The target, methylated-DNA--protein-cysteine methyltransferase, has this sequence: MATAIKVTPYQERVYKLLCQIPAGNVSTYKYLADALNSSPRAVGGALRRNPFAPEVPCHRIIATTGYIGGFMGDWEKAPSGINCDKKLELLKEEGVEFDEHGMLKDRKRVWNEFVV

The starting design is a 64-residue minibinder: QLTEREQDERLLAFFEFNARLAQHMIDTTSSREDRREYQRAHRDEVEMVRVAKADMAAAEAANQ

The two are predicted to dock like this:
Amino acid sequence: MATAIKVTPYQERVYKLLCQIPAGNVSTYKYLADALNSSPRAVGGALRRNPFAPEVPCHRIIATTGYIGGFMGDWEKAPSGINCDKKLELLKEEGVEFDEHGMLKDRKRVWNEFVV
Amino acid sequence: QLTEREQDERLLAFFEFNARLAQHMIDTTSSREDRREYQRAHRDEVEMVRVAKADMAAAEAANQ
């Protein structure tokens, strides 16, 4: 590889927790931030800067409402760093479905069993 | 190429939208179980809004 990928210790903690979310499940920004005893800004930054997507599955984080992404144009590319169309595709491949309005169809898919 | 402030503004807007969406779902769902979950989501999104505003205020104060 031409360039080594470096992440901060905080990013490592976030990515370790992300990897605990099973394929077929999702979690939320709130649950992840709480598990880290952290803030939305810090979590959002780590998700946006994830250089290991999709293997480190930042696409499995959604809003607590069940909404897959934001309502403002380019927002679907942030905070996860993966645009909304790609996020939807990855989640569909894992069996997680959203309706035509971007809302999670099966709320039992929401997972919050992080081990810190 | 978003600045840190622009990123913060988008994050706040995201949580504000989700709080309004949660309230809309509370108002329109016929399912008692779903309404209870959206009420929880609304409380969570309002808290995310509060924390995001505090983060931005702290960042603004640090630039004074």

The site includes a hydrophobic surface around target Y29, P40, A63 and Y67, loop threonines T64 and T65, and positively charged K30, R41 and R107. The binder lays two helices across it. All structures and outcomes here come from computation, and none is measured. Residues belong to the binder unless marked as the target's.

## Variant 1

If R10->F/D44->N were adopted, would it be worth keeping? No, predicted binding declines sharply.

R10 forms a salt bridge with target D74, and D44 rests against target K30 and T64. With both charges removed, the binder cannot be placed reliably. Lost electrostatic attraction is a plausible cause, though either change could be responsible. The start remains the working design.

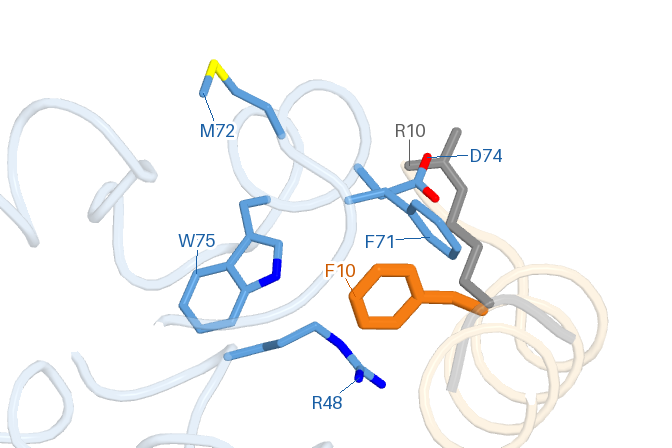
R10->F beside target R48, D74 and W75, with the old side chain gray, the new one orange and target residues blue. Dashes in these pictures mark polar contacts in a single prediction; the description keeps to bonds found in a majority of the models.

## Variant 2

What effect does E37->Y/A41->L have on affinity? Predicted affinity decreases greatly, and the pair is dropped.

E37 pairs with target R107, while A41 sits against target T64 and T65. The variant has no dependable bound structure. Tyrosine cannot keep the salt bridge, and leucine may crowd the threonines, but the two effects cannot be separated.

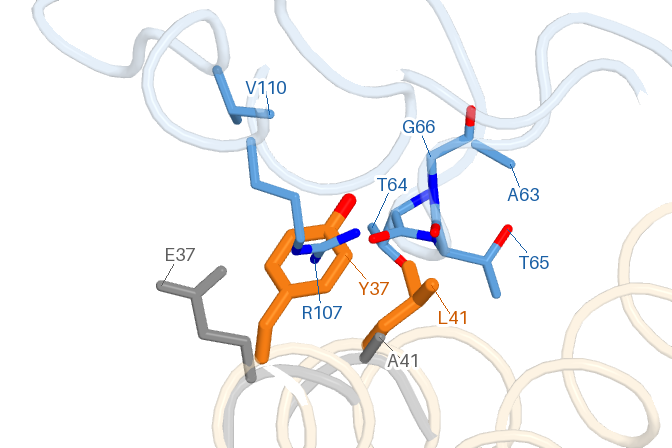
A41->L and E37->Y laid onto the earlier design's pose, near target T64, T65 and R107.

## Variant 3

Is it true, as a colleague thinks, that A41->I binds more poorly than the working design? Yes, the prediction agrees, so A41 stays.

Isoleucine touches target T64 and T65, as alanine does. Elsewhere, E4, F15 and N18 gain contacts with target R49, Y29 and T65, respectively, while L11, L21 and Y38 lose theirs with target P40, Y67 and M103. The bulkier side chain seems to shift the binder at a net cost.

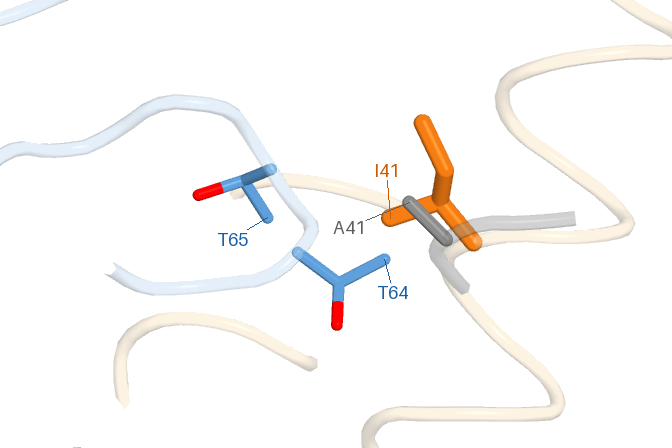
A41->I with target T64 and T65.

## Variant 4

Is F14->L harmful or helpful? Very harmful, according to the prediction, so F14 stays.

On the first helix, F14 nestles among target Y29, A63, G69 and G70. With leucine, the binder's placement becomes uncertain. Hydrophobicity alone appears insufficient: a broad, flat ring probably covers this glycine-rich surface better than a branched chain.

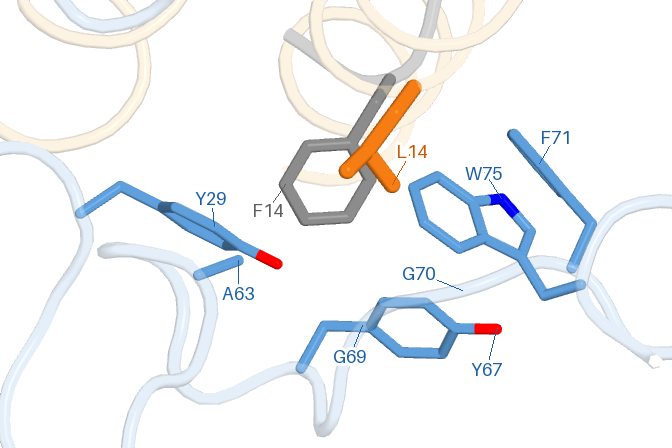
F14->L among target Y29, A63, G69 and G70.

## Variant 5

Would L11->Q/A13->E be worth keeping? No, modelled binding declines.

L11 lies against target P40, whereas Q11 hydrogen-bonds to the backbone of target P40 and R41. A13 has no steady partner, but E13 reaches target M72. N18 also gains a hydrogen bond to target T65, and Y38 leaves target R107. The new bonds may not repay the cost of burying polar groups, though neither change is tested alone.

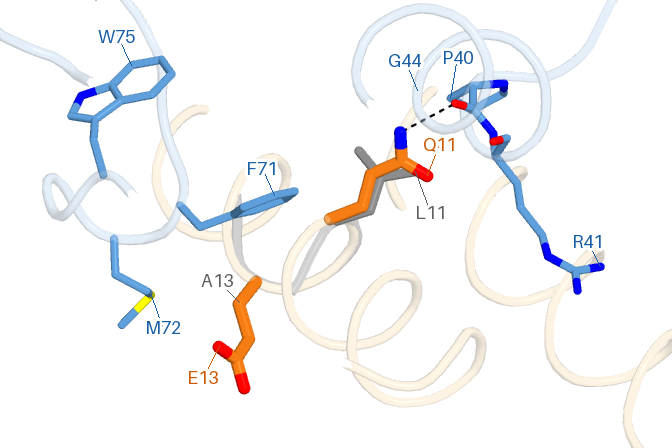
L11->Q and A13->E near target P40, R41 and M72.

## Variant 6

How does L2->Y/F17->V affect affinity? Computed affinity falls steeply, and neither change is kept.

L2 lies in a loop without lasting target contact, while F17 leans on target Y67. No trustworthy complex emerges for the variant. Losing the aromatic contact is the likelier cause, although Y2 may contribute.

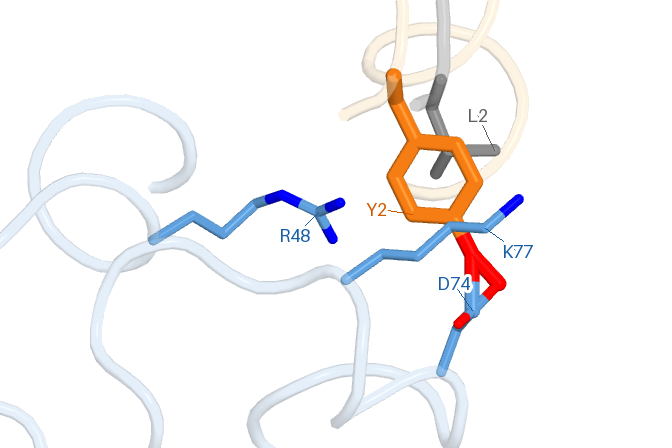
L2->Y with target R48, D74 and K77.

## Variant 7

A colleague expects D34->L/D44->G to weaken binding; does it? Yes, predicted binding is far weaker, so both aspartates stay.

D34 only grazes target R107, and D44 meets target K30 and T64. The variant's contacts cannot be assigned with confidence. It removes two acids near positive target residues, and glycine may also loosen the second helix. Both this and variant 1 replace D44, which suggests that it matters without proving it.

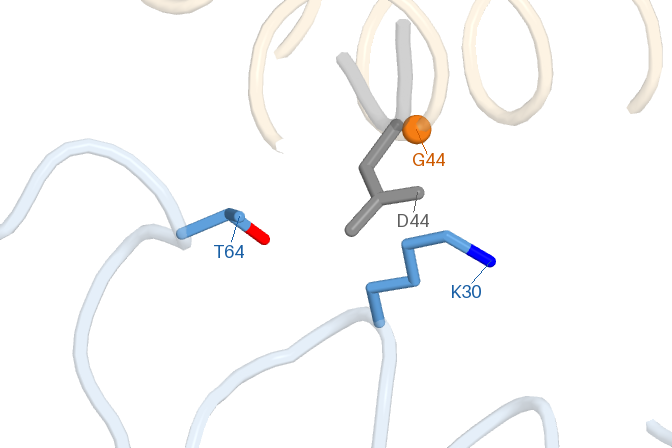
D44->G beside target K30 and T64.

## Variant 8

Does A13->L/F14->K help or harm? It harms predicted binding severely and is discarded.

A13 has no regular partner, but F14 fills the patch around target Y29 and A63. The variant finds no convincing position on the target. Given variant 4, losing the ring could suffice, and burying a lysine charge would probably add to the cost.

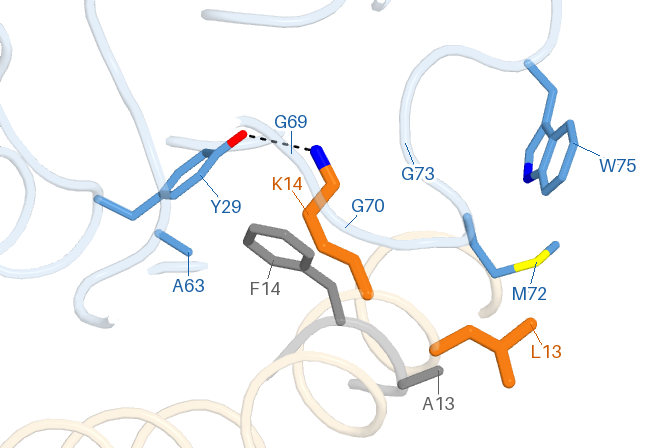
F14->K and A13->L near target Y29, A63, G69 and M72.

## Variant 9

If A13->R/L21->E were adopted, would binding benefit? No, it is predicted to decline greatly, so the pair is rejected.

Position 13 has no steady contact before or after. L21 touches target Y67 and M103, but glutamate holds neither, and Y38 also loses target M103. A carboxylate probably suits this nonpolar patch poorly, although an effect of R13 cannot be excluded.

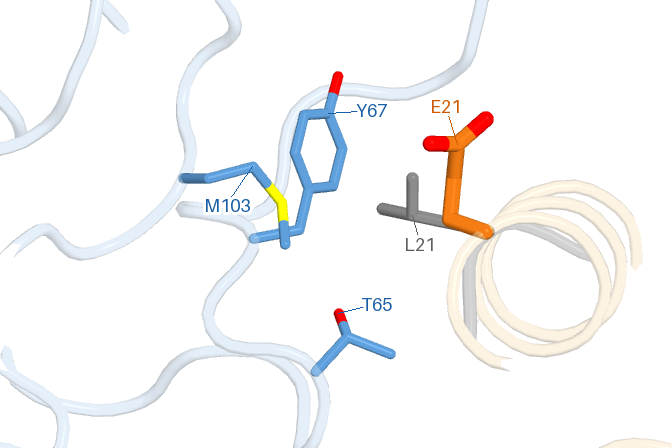
L21->E with target T65, Y67 and M103.

## Variant 10

What does A59->V do to affinity? It has no discernible predicted effect, and the working design keeps A59.

Near the end of the second helix, alanine and valine alike merely brush target R41. The extra methyl groups apparently find little to cover.

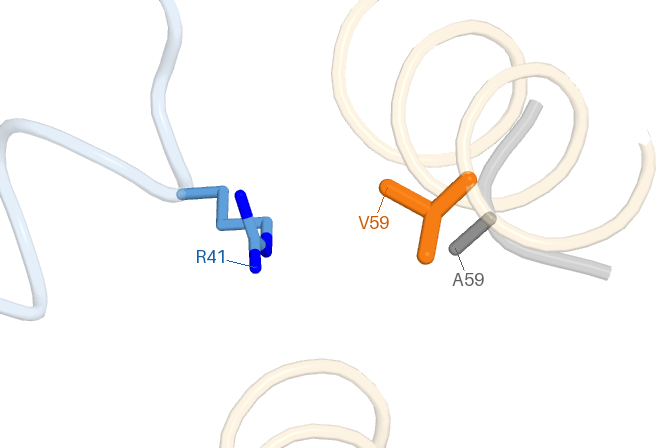
A59->V near target R41.

## Variant 11

Does F17->M bind more poorly, as a colleague suspects? Yes, far more poorly in the prediction, so F17 stays.

Methionine replaces the ring that meets target Y67, and the bound arrangement becomes unreliable. This single change supports the reading of variant 6: the target tyrosine seems to favor a rigid aromatic neighbor.

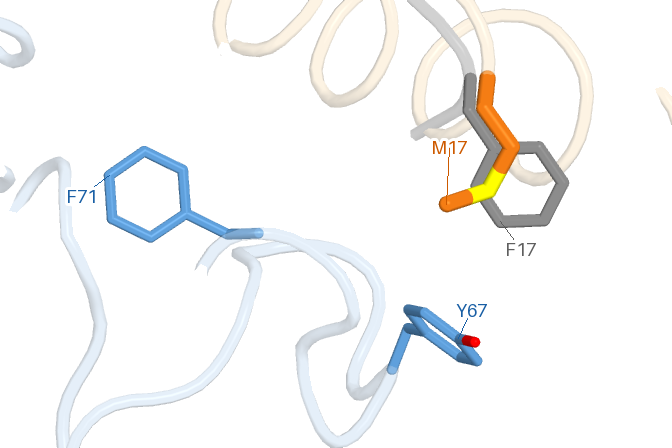
F17->M beside target Y67 and F71.

## Variant 12

Is A41->I/V51->A harmful or helpful? Helpful, by the prediction, and it becomes the working design.

I41 retains the contacts with target T64 and T65. V51 touches target S39 and P40, while A51 touches only the proline. F15 gains target Y29, and N18 hydrogen-bonds to target T65. L21 loses target Y67, and Y38 loses its packing against target M103 and R107.

Since A41->I alone fares worse, V51->A makes the difference when I41 is present. Trimming one part of the second helix may make room for added bulk at another.

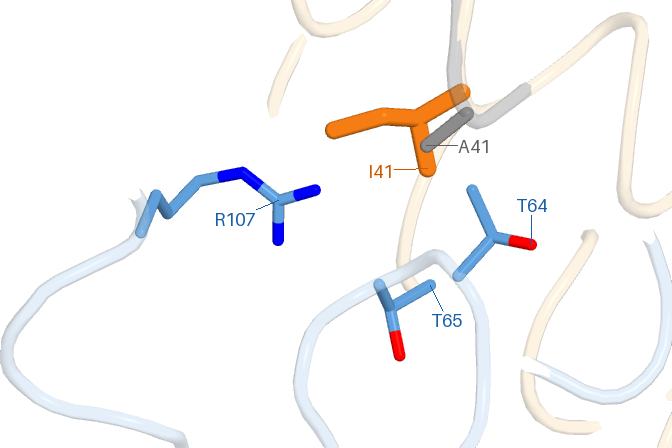
A41->I with target T64, T65 and R107.

## Variant 13

Would L21->Y/I41->R be worth adopting? No, expected binding drops sharply.

L21 now rests on target T65 and M103, and I41 on target T64 and T65. With both enlarged, no credible docking is found. Crowding is plausible, as is repulsion between the new arginine and target R107, but neither change is isolated.

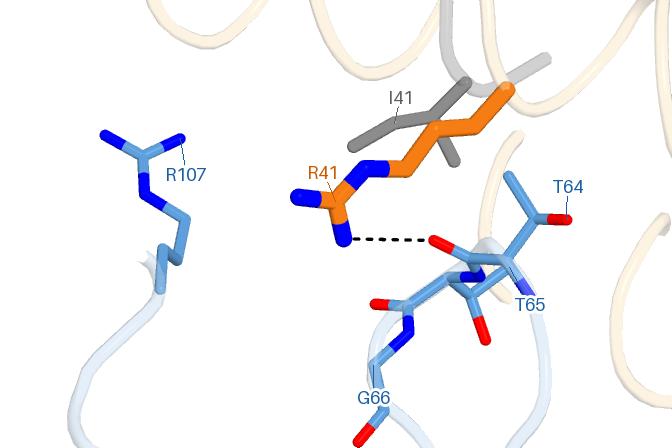
I41->R near target T64, T65 and R107.

## Variant 14

What is the effect of E60->A on affinity? Computed affinity is about the same, so E60 stays.

Neither side chain makes steady target contact from this spot late in the second helix, which fits the neutral outcome.

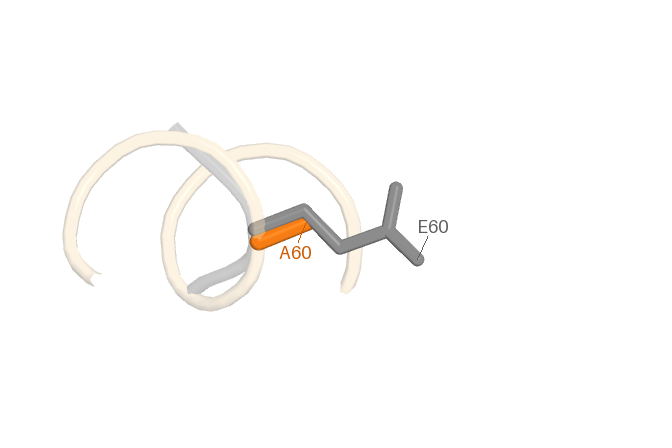
E60->A, with no target residue close enough to be drawn.

## Variant 15

Is it true, as a colleague thinks, that A59->V weakens the present working design? No, it is predicted to bind more strongly and is carried forward.

Alanine only skims target R41, but valine now settles against it. The same change is neutral in variant 10, so A41->I/V51->A may have repositioned the helix enough to bring valine within reach.

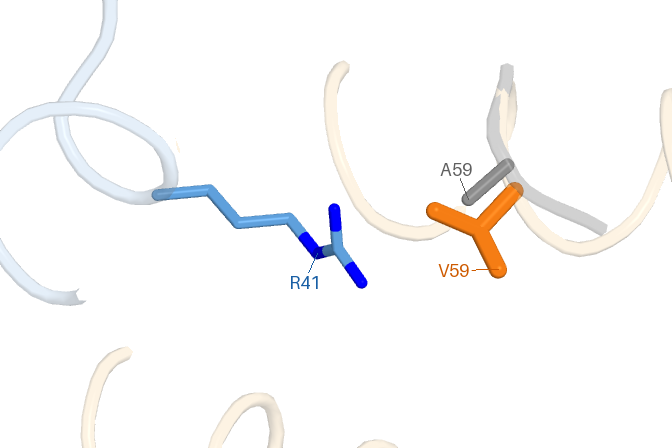
A59->V beside target R41.

## Variant 16

Does A19->V/Y38->N harm or help? It helps predicted binding, and both changes are kept.

Position 19 has no steady target contact either way, and N38 gives up the faint contact of Y38 with target R107. Elsewhere, M25 gains target T65, and D55 gains packing against target S39 and a salt bridge with target R41. L11, N18 and E47 lose contacts with target P40, A63 and K30, respectively. The changed residues' own contacts do not explain the gain, and neither can take sole credit.

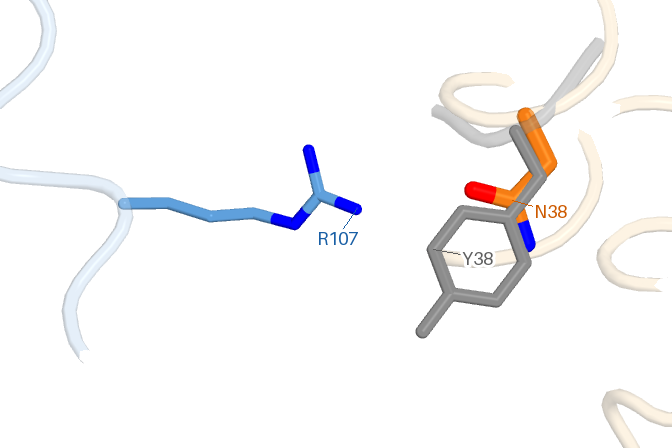
Y38->N near target R107.

## What the target wants

Variant 16 is the best design overall, combining A19->V/Y38->N/A41->I/V51->A/A59->V. Its interface is confidently modelled, and its predicted binding is far better than the starting design's.

Its sequence is: QLTEREQDERLLAFFEFNVRLAQHMIDTTSSREDRRENQRIHRDEVEMVRAAKADMAAVEAANQ

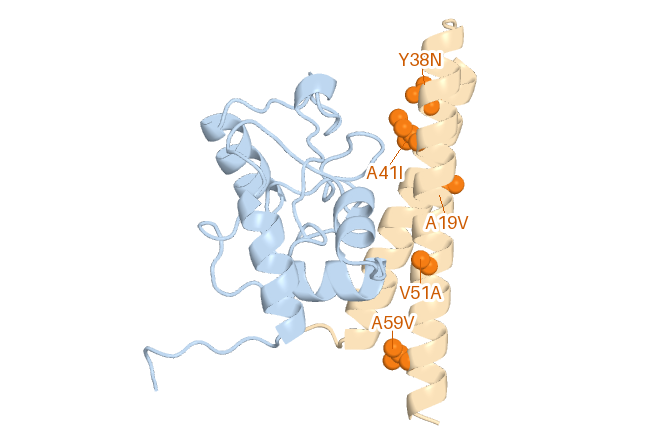
The final complex, with the target pale blue, the binder pale orange and side chains that differ from the start as orange spheres.

On the first helix, the predictions favor aromatic rings at F14, against target Y29, A63, Y67 and G69, and at F17, against target Y67. They also appear to favor nonpolar L21 beside target Y67 and M103, while N18 supplies a hydrogen bond to target T65.

On the second helix, they favor I41 against the target threonines when paired with small A51 at target P40, and then V59 against target R41. The best model also uses E45 to hydrogen-bond to the backbone of target T64 and T65, and M48 to cover target Y29, K30 and P40. Acidic E4, D8 and D55 pair with the target's arginines R41, R48 and R49. These last five binder positions are never varied, so their roles rest on modelled contacts alone.

The predictions argue against giving up the ring at 14 or 17. More tentatively, because the changes come in pairs, they disfavor a polar residue at 11, charge at 21 or 41, and removal of the acid at 44.